# Reading a nanobody interface on a ribonuclease P protein

The surface this nanobody covers runs from a helix across neighbouring strands and out to nearby loops, mixing hydrophobic side chains, basic ones and exposed backbone. It belongs to the ribonuclease P protein component from Bdellovibrionota.

Target sequence: MLEVQKRLRHSWEFRRFFGQSQTIRLSECLVYFMKNEQDTFRLGITMKARGNSVQRNRVKREIREAFRALSPLLGKKDYNVVVPSSKKLVFPYQRMLRQALGHEFRQALLKDEIEPAGTGNGKASQ

Starting nanobody: EVQLVESGGGVVQPGGSLRLSCVASRISYRLPNVAWYRQTPGNQRDWLATIDSFGDKEYADSVKGRFTVSRDNAKNTVYLQMNSLRPEDTALYYCRDLNKNYWGQGTLVTVSS

Computed backbone of the complex, before any changes:
Amino acid sequence: MLEVQKRLRHSWEFRRFFGQSQTIRLSECLVYFMKNEQDTFRLGITMKARGNSVQRNRVKREIREAFRALSPLLGKKDYNVVVPSSKKLVFPYQRMLRQALGHEFRQALLKDEIEPAGTGNGKASQ
Amino acid sequence: EVQLVESGGGVVQPGGSLRLSCVASRISYRLPNVAWYRQTPGNQRDWLATIDSFGDKEYADSVKGRFTVSRDNAKNTVYLQMNSLRPEDTALYYCRDLNKNYWGQGTLVTVSS
Repeated sequence: MLEVQKRLRHSWEFRRFFGQSQTIRLSECLVYFMKNEQDTFRLGITMKARGNSVQRNRVKREIREAFRALSPLLGKKDYNVVVPSSKKLVFPYQRMLRQALGHEFRQALLKDEIEPAGTGNGKASQ
Repeated sequence: EVQLVESGGGVVQPGGSLRLSCVASRISYRLPNVAWYRQTPGNQRDWLATIDSFGDKEYADSVKGRFTVSRDNAKNTVYLQMNSLRPEDTALYYCRDLNKNYWGQGTLVTVSS
């Protein structure tokens, strides 16, 4: 279970994302990120998709468990995972979200690049 | 390199409307998540609105109900519709690509009688 100290809870903590954050789009969600001044990562969840409290809490739990598993890669950044309004919080979304975080997001973190260079044909890319 | 280009600024009377446009300098570059900001002299840039690649929108409280962000994917353009303009909306307006952190040079909006 993700520790409470690693959770964003207050509205002013989420407001920080509007000015300075960058994003990465995954197949099932968006991840906003920015540097923090803490000793570790912190996680916020913005639930735009509709659902009852049981459905929302299941999805939040999946996100928190994924971040716990990714801890060694997350660094000293604040993250805000946005669950889009277009998603339905029923099976199979939880599984697809888990896979997107466990694979797509993990790969982005391993590249130390939250978004690939789109137009550069970068000499470092294949 | 890619730059964003804002357009549509100008002088308008209070209560008037303007529509700003945001495009990329290269036609092959598809705009992903885009946010609008404004800046007055001596102040930091204030966030106004965001439209993401899933189509979800967010607004700052100061503009909610008056401003609308939208996109036209066929034209690869993001818009900011500004209605019921007030003198305090006078500012330099910027769009920003949140994925690559690209900015535009800004377009000036002046609201005065």

Every structure and binding outcome here is a computer prediction, not a measurement. Numbering runs sequentially along each chain, without an antibody numbering scheme. Edits are always made to the binder, and each design is compared with the parent, the best design so far.

## 1. L98E

Problem: In CDR3, L98 rests against target T23, and their backbones share a hydrogen bond. Does L98E make the binder stick better?

Solution: No, predicted binding worsens. The backbone bond survives but the packing disappears, probably because a charged carboxylate suits this spot less than a hydrophobic side chain.

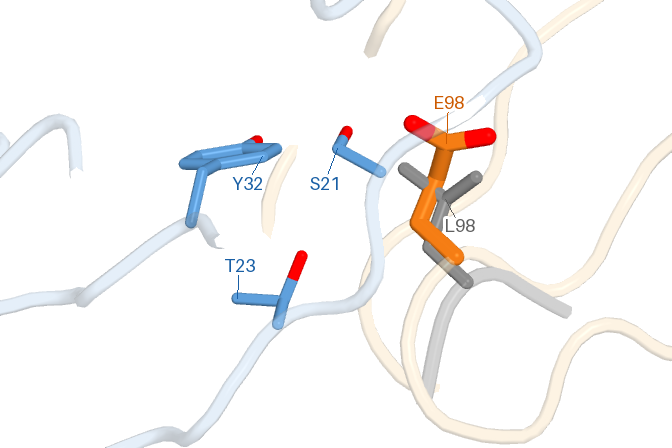
L98E beside target S21, T23 and Y32, with the old side chain gray, the new one orange and target residues blue. These views use one predicted model apiece and draw its polar contacts as dashes; only those that persist from model to model count as bonds in the text.

## 2. T50P

Problem: T50 in CDR2 only grazes target Y32. Does T50P enhance binding?

Solution: No, it sharply reduces predicted binding, and no reliable pose emerges. Proline lacks a backbone NH and may distort the strand leading into the CDR2 loop.

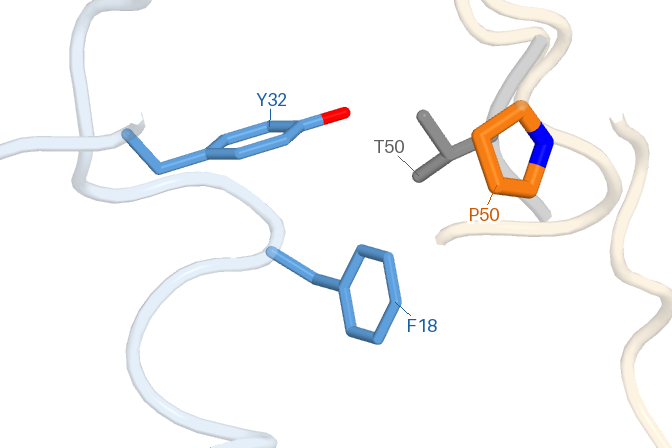
T50P near target F18 and Y32.

## 3. S53A and F54M

Problem: In CDR2, S53 hydrogen-bonds to target R25, while F54 nestles against target R25, C29, L30, P84 and K87. Is the S53A, F54M variant worse than the parent?

Solution: Yes, it is predicted to be far worse, with no trustworthy placement. A hydroxyl and an aromatic ring vanish together, so either loss could be responsible.

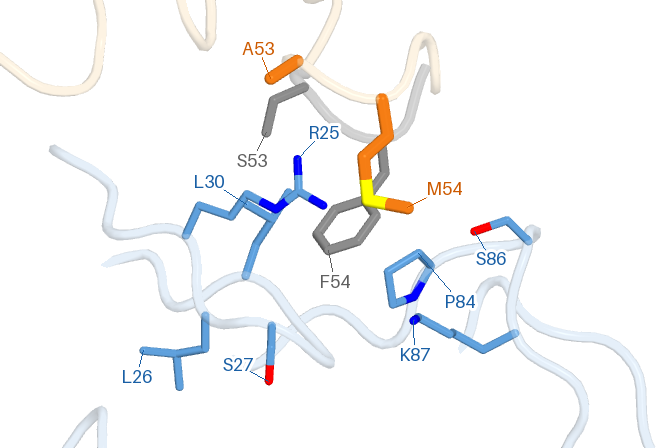
S53A and F54M laid onto the parent's pose, near target R25, L30 and P84.

## 4. N33L and L98K

Problem: N33 in CDR1 hydrogen-bonds to target T23, which L98 also contacts. Do N33L and L98K improve the grip?

Solution: No, predicted binding becomes much worse and the pose is uncertain. Leucine cannot make asparagine's side-chain bond, and lysine brings charge to a packing position. Either might hurt.

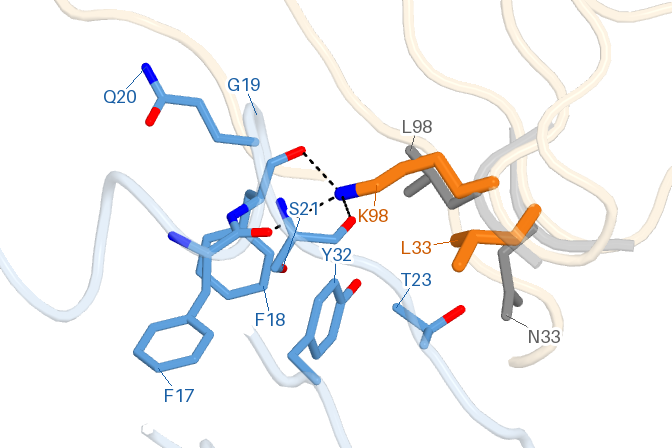
N33L and L98K near target F18, T23 and Y32.

## 5. L98W

Problem: L98 meets target T23 through both backbone and side chain. Does L98W enhance binding?

Solution: No, it reduces predicted binding, and the model cannot place the binder with confidence. Tryptophan is hydrophobic, but its rigid double ring may be too bulky here.

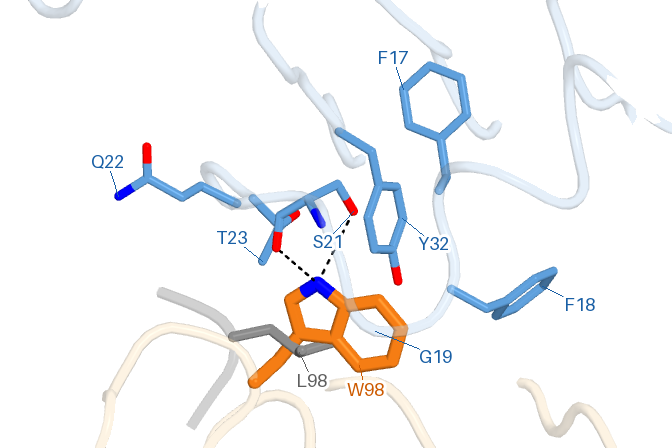
L98W near target F18, T23 and Y32.

## 6. L98M

Problem: L98 lays a branched side chain against target T23. Is the L98M variant a worse binder than the parent?

Solution: No, it is predicted to be better and becomes the parent. M98 keeps the backbone bond to T23 and now packs against target Y32, while binder N101 gains contact with target A117. A slender, flexible, uncharged chain seems able to reach the aromatic ring without crowding.

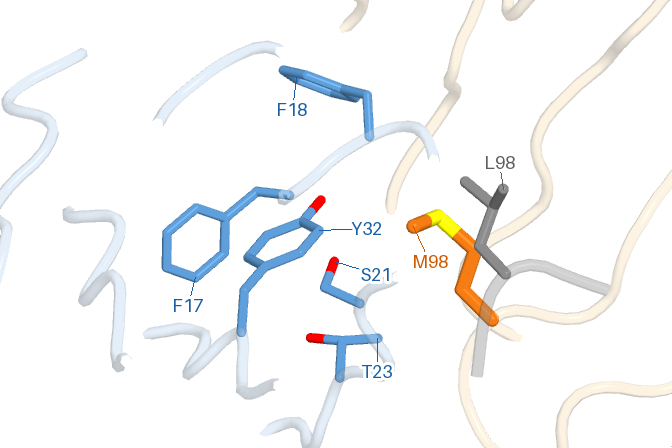
L98M beside target T23 and Y32.

## 7. S53L and F54Q

Problem: The backbone of S53 now bonds to target R25, and F54 still lies among target R25, C29, L30, P84 and K87. Do S53L and F54Q make the binder stick better?

Solution: No, predicted binding is far poorer, with no dependable pose. Leucine may crowd the loop, or polar glutamine may be a poor substitute for the ring.

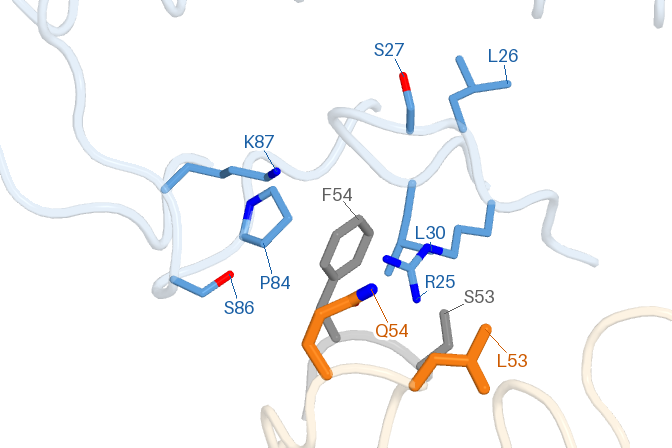
S53L and F54Q laid onto the parent's pose, near target R25, L30 and P84.

## 8. F54K and N99H

Problem: F54 fills the patch around target L30 and P84, and the backbone of N99 in CDR3 bonds to target Q22. Do F54K and N99H enhance binding?

Solution: No, they greatly reduce predicted binding and leave the pose unresolved. Lysine could be repelled by target R25 and K87, though histidine may share the blame.

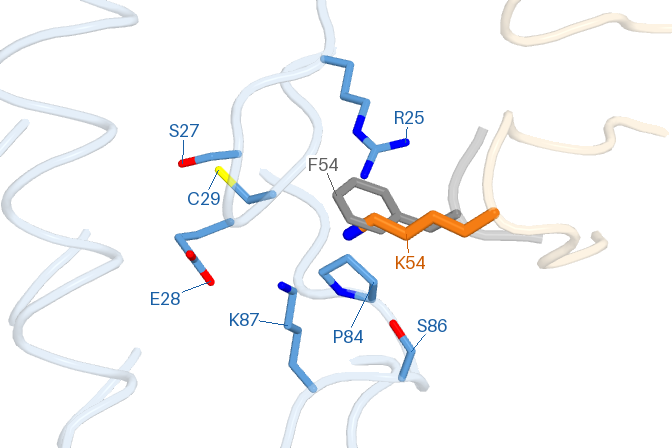
F54K laid onto the parent's pose, near target R25, P84 and K87.

## 9. N33A and N99G

Problem: N33 bonds to and presses against target T23, while N99 reaches target Q22 through its backbone. Is the N33A, N99G variant worse than the parent?

Solution: No, it is predicted to be better, and both edits carry forward. A33 merely brushes target T23 and Y32, and G99 keeps the Q22 bond. Smaller residues may let the loops settle more comfortably, but the contacts do not explain the gain or show which edit supplies it.

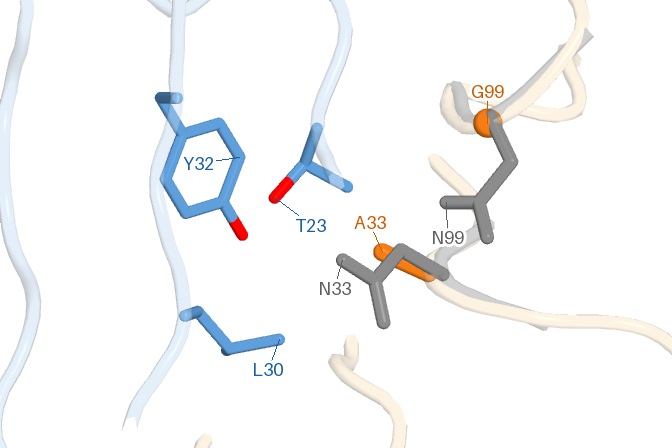
N33A and N99G near target T23, L30 and Y32.

## 10. F54Y

Problem: In this parent, F54 sits against target R25, C29, L30 and P84. Does F54Y tighten binding?

Solution: No, it makes predicted binding worse. Y54 hydrogen-bonds to the backbone of target L26 and S27 and touches target K87, but loses C29. Accommodating the hydroxyl may cost more in packing and shed water than the new bonds repay.

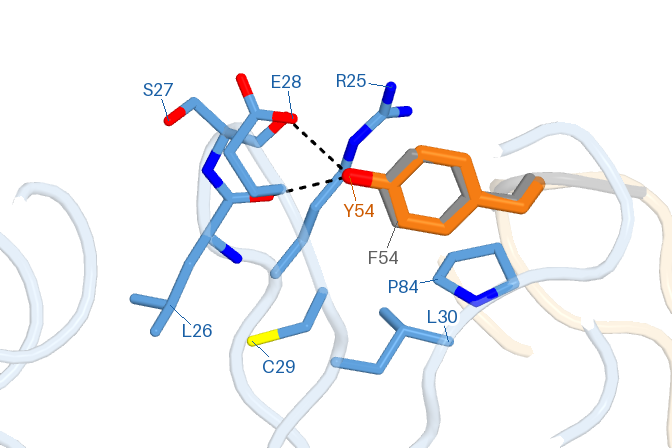
F54Y among target R25, L26, S27, C29, L30 and P84.

## 11. D56A and K100N

Problem: D56 in CDR2 leans on target K48 and S85, bonding to both the side chain and backbone of S85. K100 in CDR3 skims target Q22. Do D56A and K100N enhance binding?

Solution: No, predicted binding falls steeply, and no convincing pose is found. Losing aspartate's hydrogen bonds is a plausible cause, but K100N may matter too.

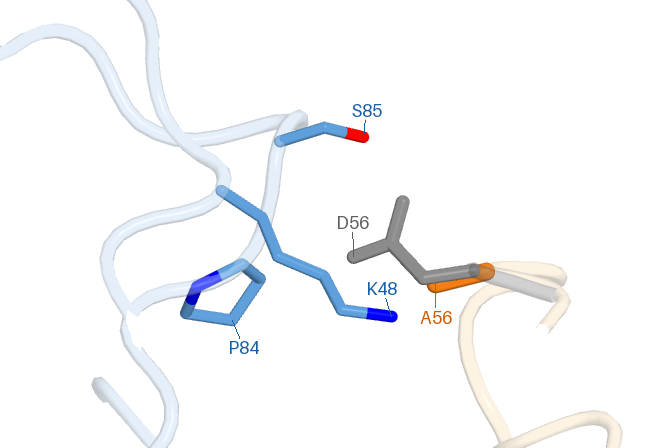
D56A laid onto the parent's pose, near target K48, P84 and S85.

## 12. F54W

Problem: The phenyl ring of F54 contacts target R25, C29, L30 and P84. Is the F54W variant worse than the parent?

Solution: Yes, it is predicted to be much worse, and its placement is unreliable. Aromatic character alone appears insufficient, and the larger ring probably overfills the site.

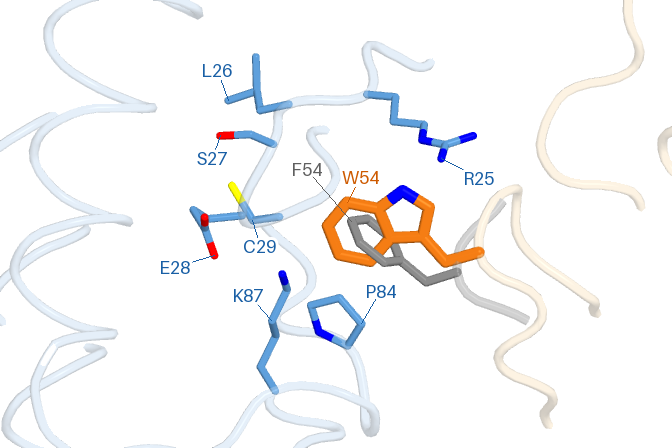
F54W near target R25, C29 and P84.

## 13. K100Y

Problem: K100 makes only glancing contact with target Q22. Does K100Y make the binder stick better?

Solution: No, predicted binding is far worse. Y100 just brushes target Q22 and A117, and the backbone of binder K57 gains a bond to target K48. These contacts do not account for the drop.

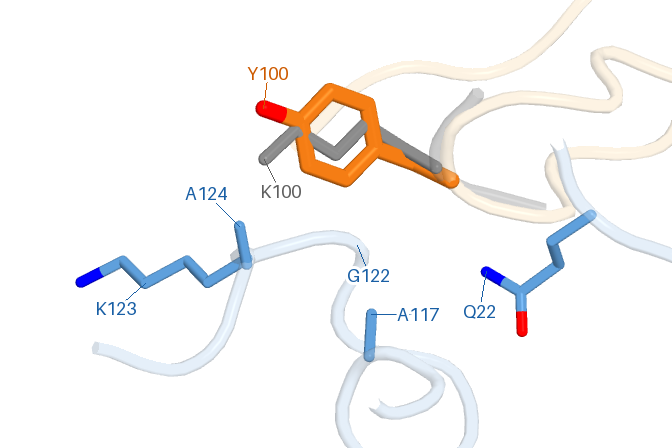
K100Y near target Q22 and A117.

## 14. F54M

Problem: F54 presents a flat face to target R25, C29, L30 and P84. Does F54M alone enhance binding?

Solution: No, it strongly reduces predicted binding, with no settled pose. This edit could therefore suffice to explain design 3, although the parent differs. A flexible hydrophobic chain apparently cannot stand in for the ring's shape.

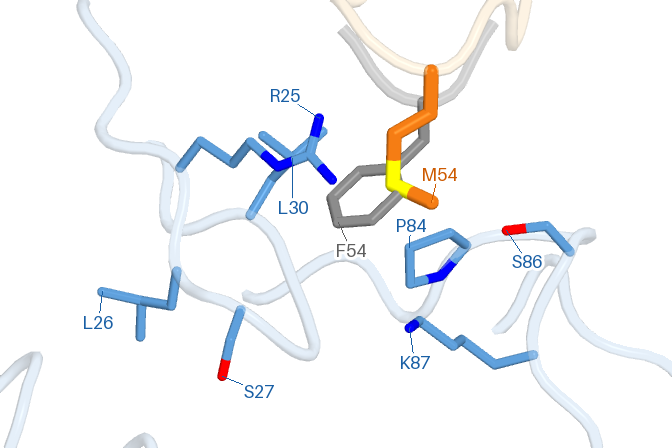
F54M laid onto the parent's pose, near target R25, L30 and P84.

## 15. N101R

Problem: N101 in CDR3 tucks against target Q22 and A117. Is the N101R variant worse than the parent?

Solution: Yes, it is predicted to be far worse. R101 keeps Q22 but loses A117, and binder M98 comes away from target Y32. The long, charged side chain may shift CDR3 as a whole.

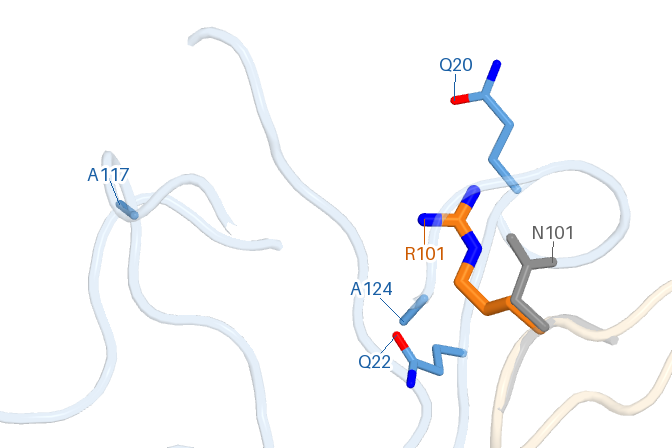
N101R near target Q20, Q22 and A117.

## 16. E58N and K100Y

Problem: E58 in CDR2 packs against target F18 and K48, forming a salt bridge with the lysine, while K100 grazes target Q22. Do E58N and K100Y improve binding?

Solution: No, predicted binding worsens greatly. N58 keeps F18 but trades the salt bridge for a hydrogen bond to K48, and Y100 hardly meets Q22. Since K100Y alone causes a large drop, the cost of losing the charge remains unknown.

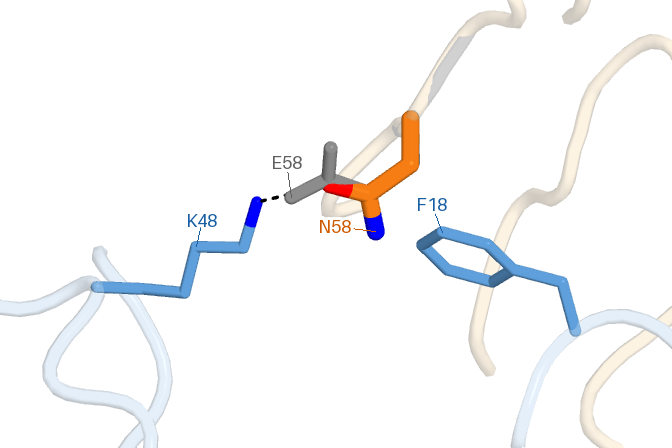
E58N beside target F18 and K48.

## 17. G99P

Problem: The backbone of G99 bonds to target Q22. Does G99P enhance binding?

Solution: No, it reduces predicted binding. P99 retains that bond and adds packing against target T23, while binder Y37 gains a bond to the backbone of target G19. Added contacts cannot explain a loss, but proline may strain a turn that glycine makes easily.

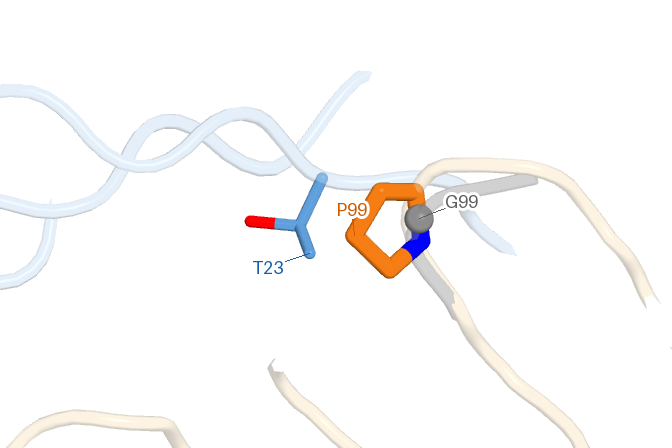
G99P beside target T23.

## 18. P32N and E58D

Problem: Binder P32 in CDR1 has no steady contact with the target, whereas E58 touches target F18 and pairs with target K48. Is the P32N, E58D variant worse than the parent?

Solution: No, it is predicted to be better, and both edits are kept. N32 lightly touches target T23 and R25. D58 preserves the F18 contact and the salt bridge, though it no longer packs against K48. A freer CDR1 or a shorter acid might help, but their effects cannot be separated.

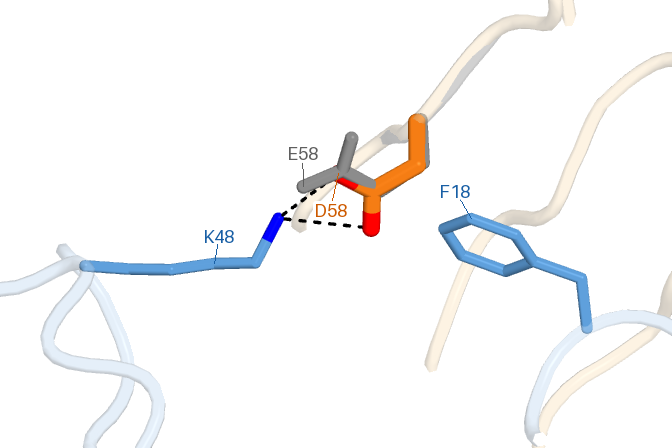
E58D beside target F18 and K48.

## What this target wants

Design 18 is the best overall, carrying P32N, N33A, E58D, L98M and N99G. It has a confidently modelled interface and is predicted to bind far better than the starting nanobody.

Final sequence: EVQLVESGGGVVQPGGSLRLSCVASRISYRLNAVAWYRQTPGNQRDWLATIDSFGDKDYADSVKGRFTVSRDNAKNTVYLQMNSLRPEDTALYYCRDMGKNYWGQGTLVTVSS

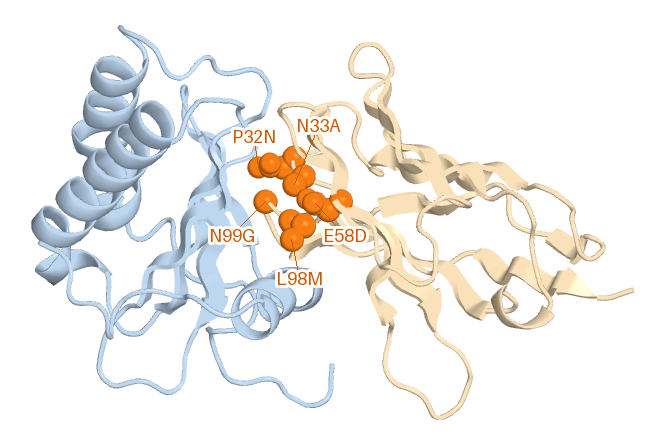
The final complex, with the target pale blue, the binder pale orange and side chains that differ from the start as orange spheres.

In CDR2, the predictions favor phenylalanine at 54, fitted against target R25, C29, L30 and P84, with S53 bonding to target R25 and D52 resting on target L30. The best design also keeps acids at 56 and 58, facing target S85 and K48, although neither is tested alone. Framework Y37 and W47, never edited, hold target F18 through a backbone bond and packing.

In CDR3, the predictions favor flexible, hydrophobic methionine at 98 against target Y32, and compact N101 against target Q22 and A117. Hydrogen bonds from binder R96, M98 and G99 follow the target from Q20 to T23. Small residues at binder 33 and 99 are favored as a pair, as is N32 with D58.

The predictions argue against replacing F54, even with another aromatic, and against charge or a bulky ring at 98, proline at 50 or 99, tyrosine at 100 and arginine at 101. Extra contacts are no guarantee of a gain, and even residues that scarcely meet the target, such as T50 and K100, can be costly to change.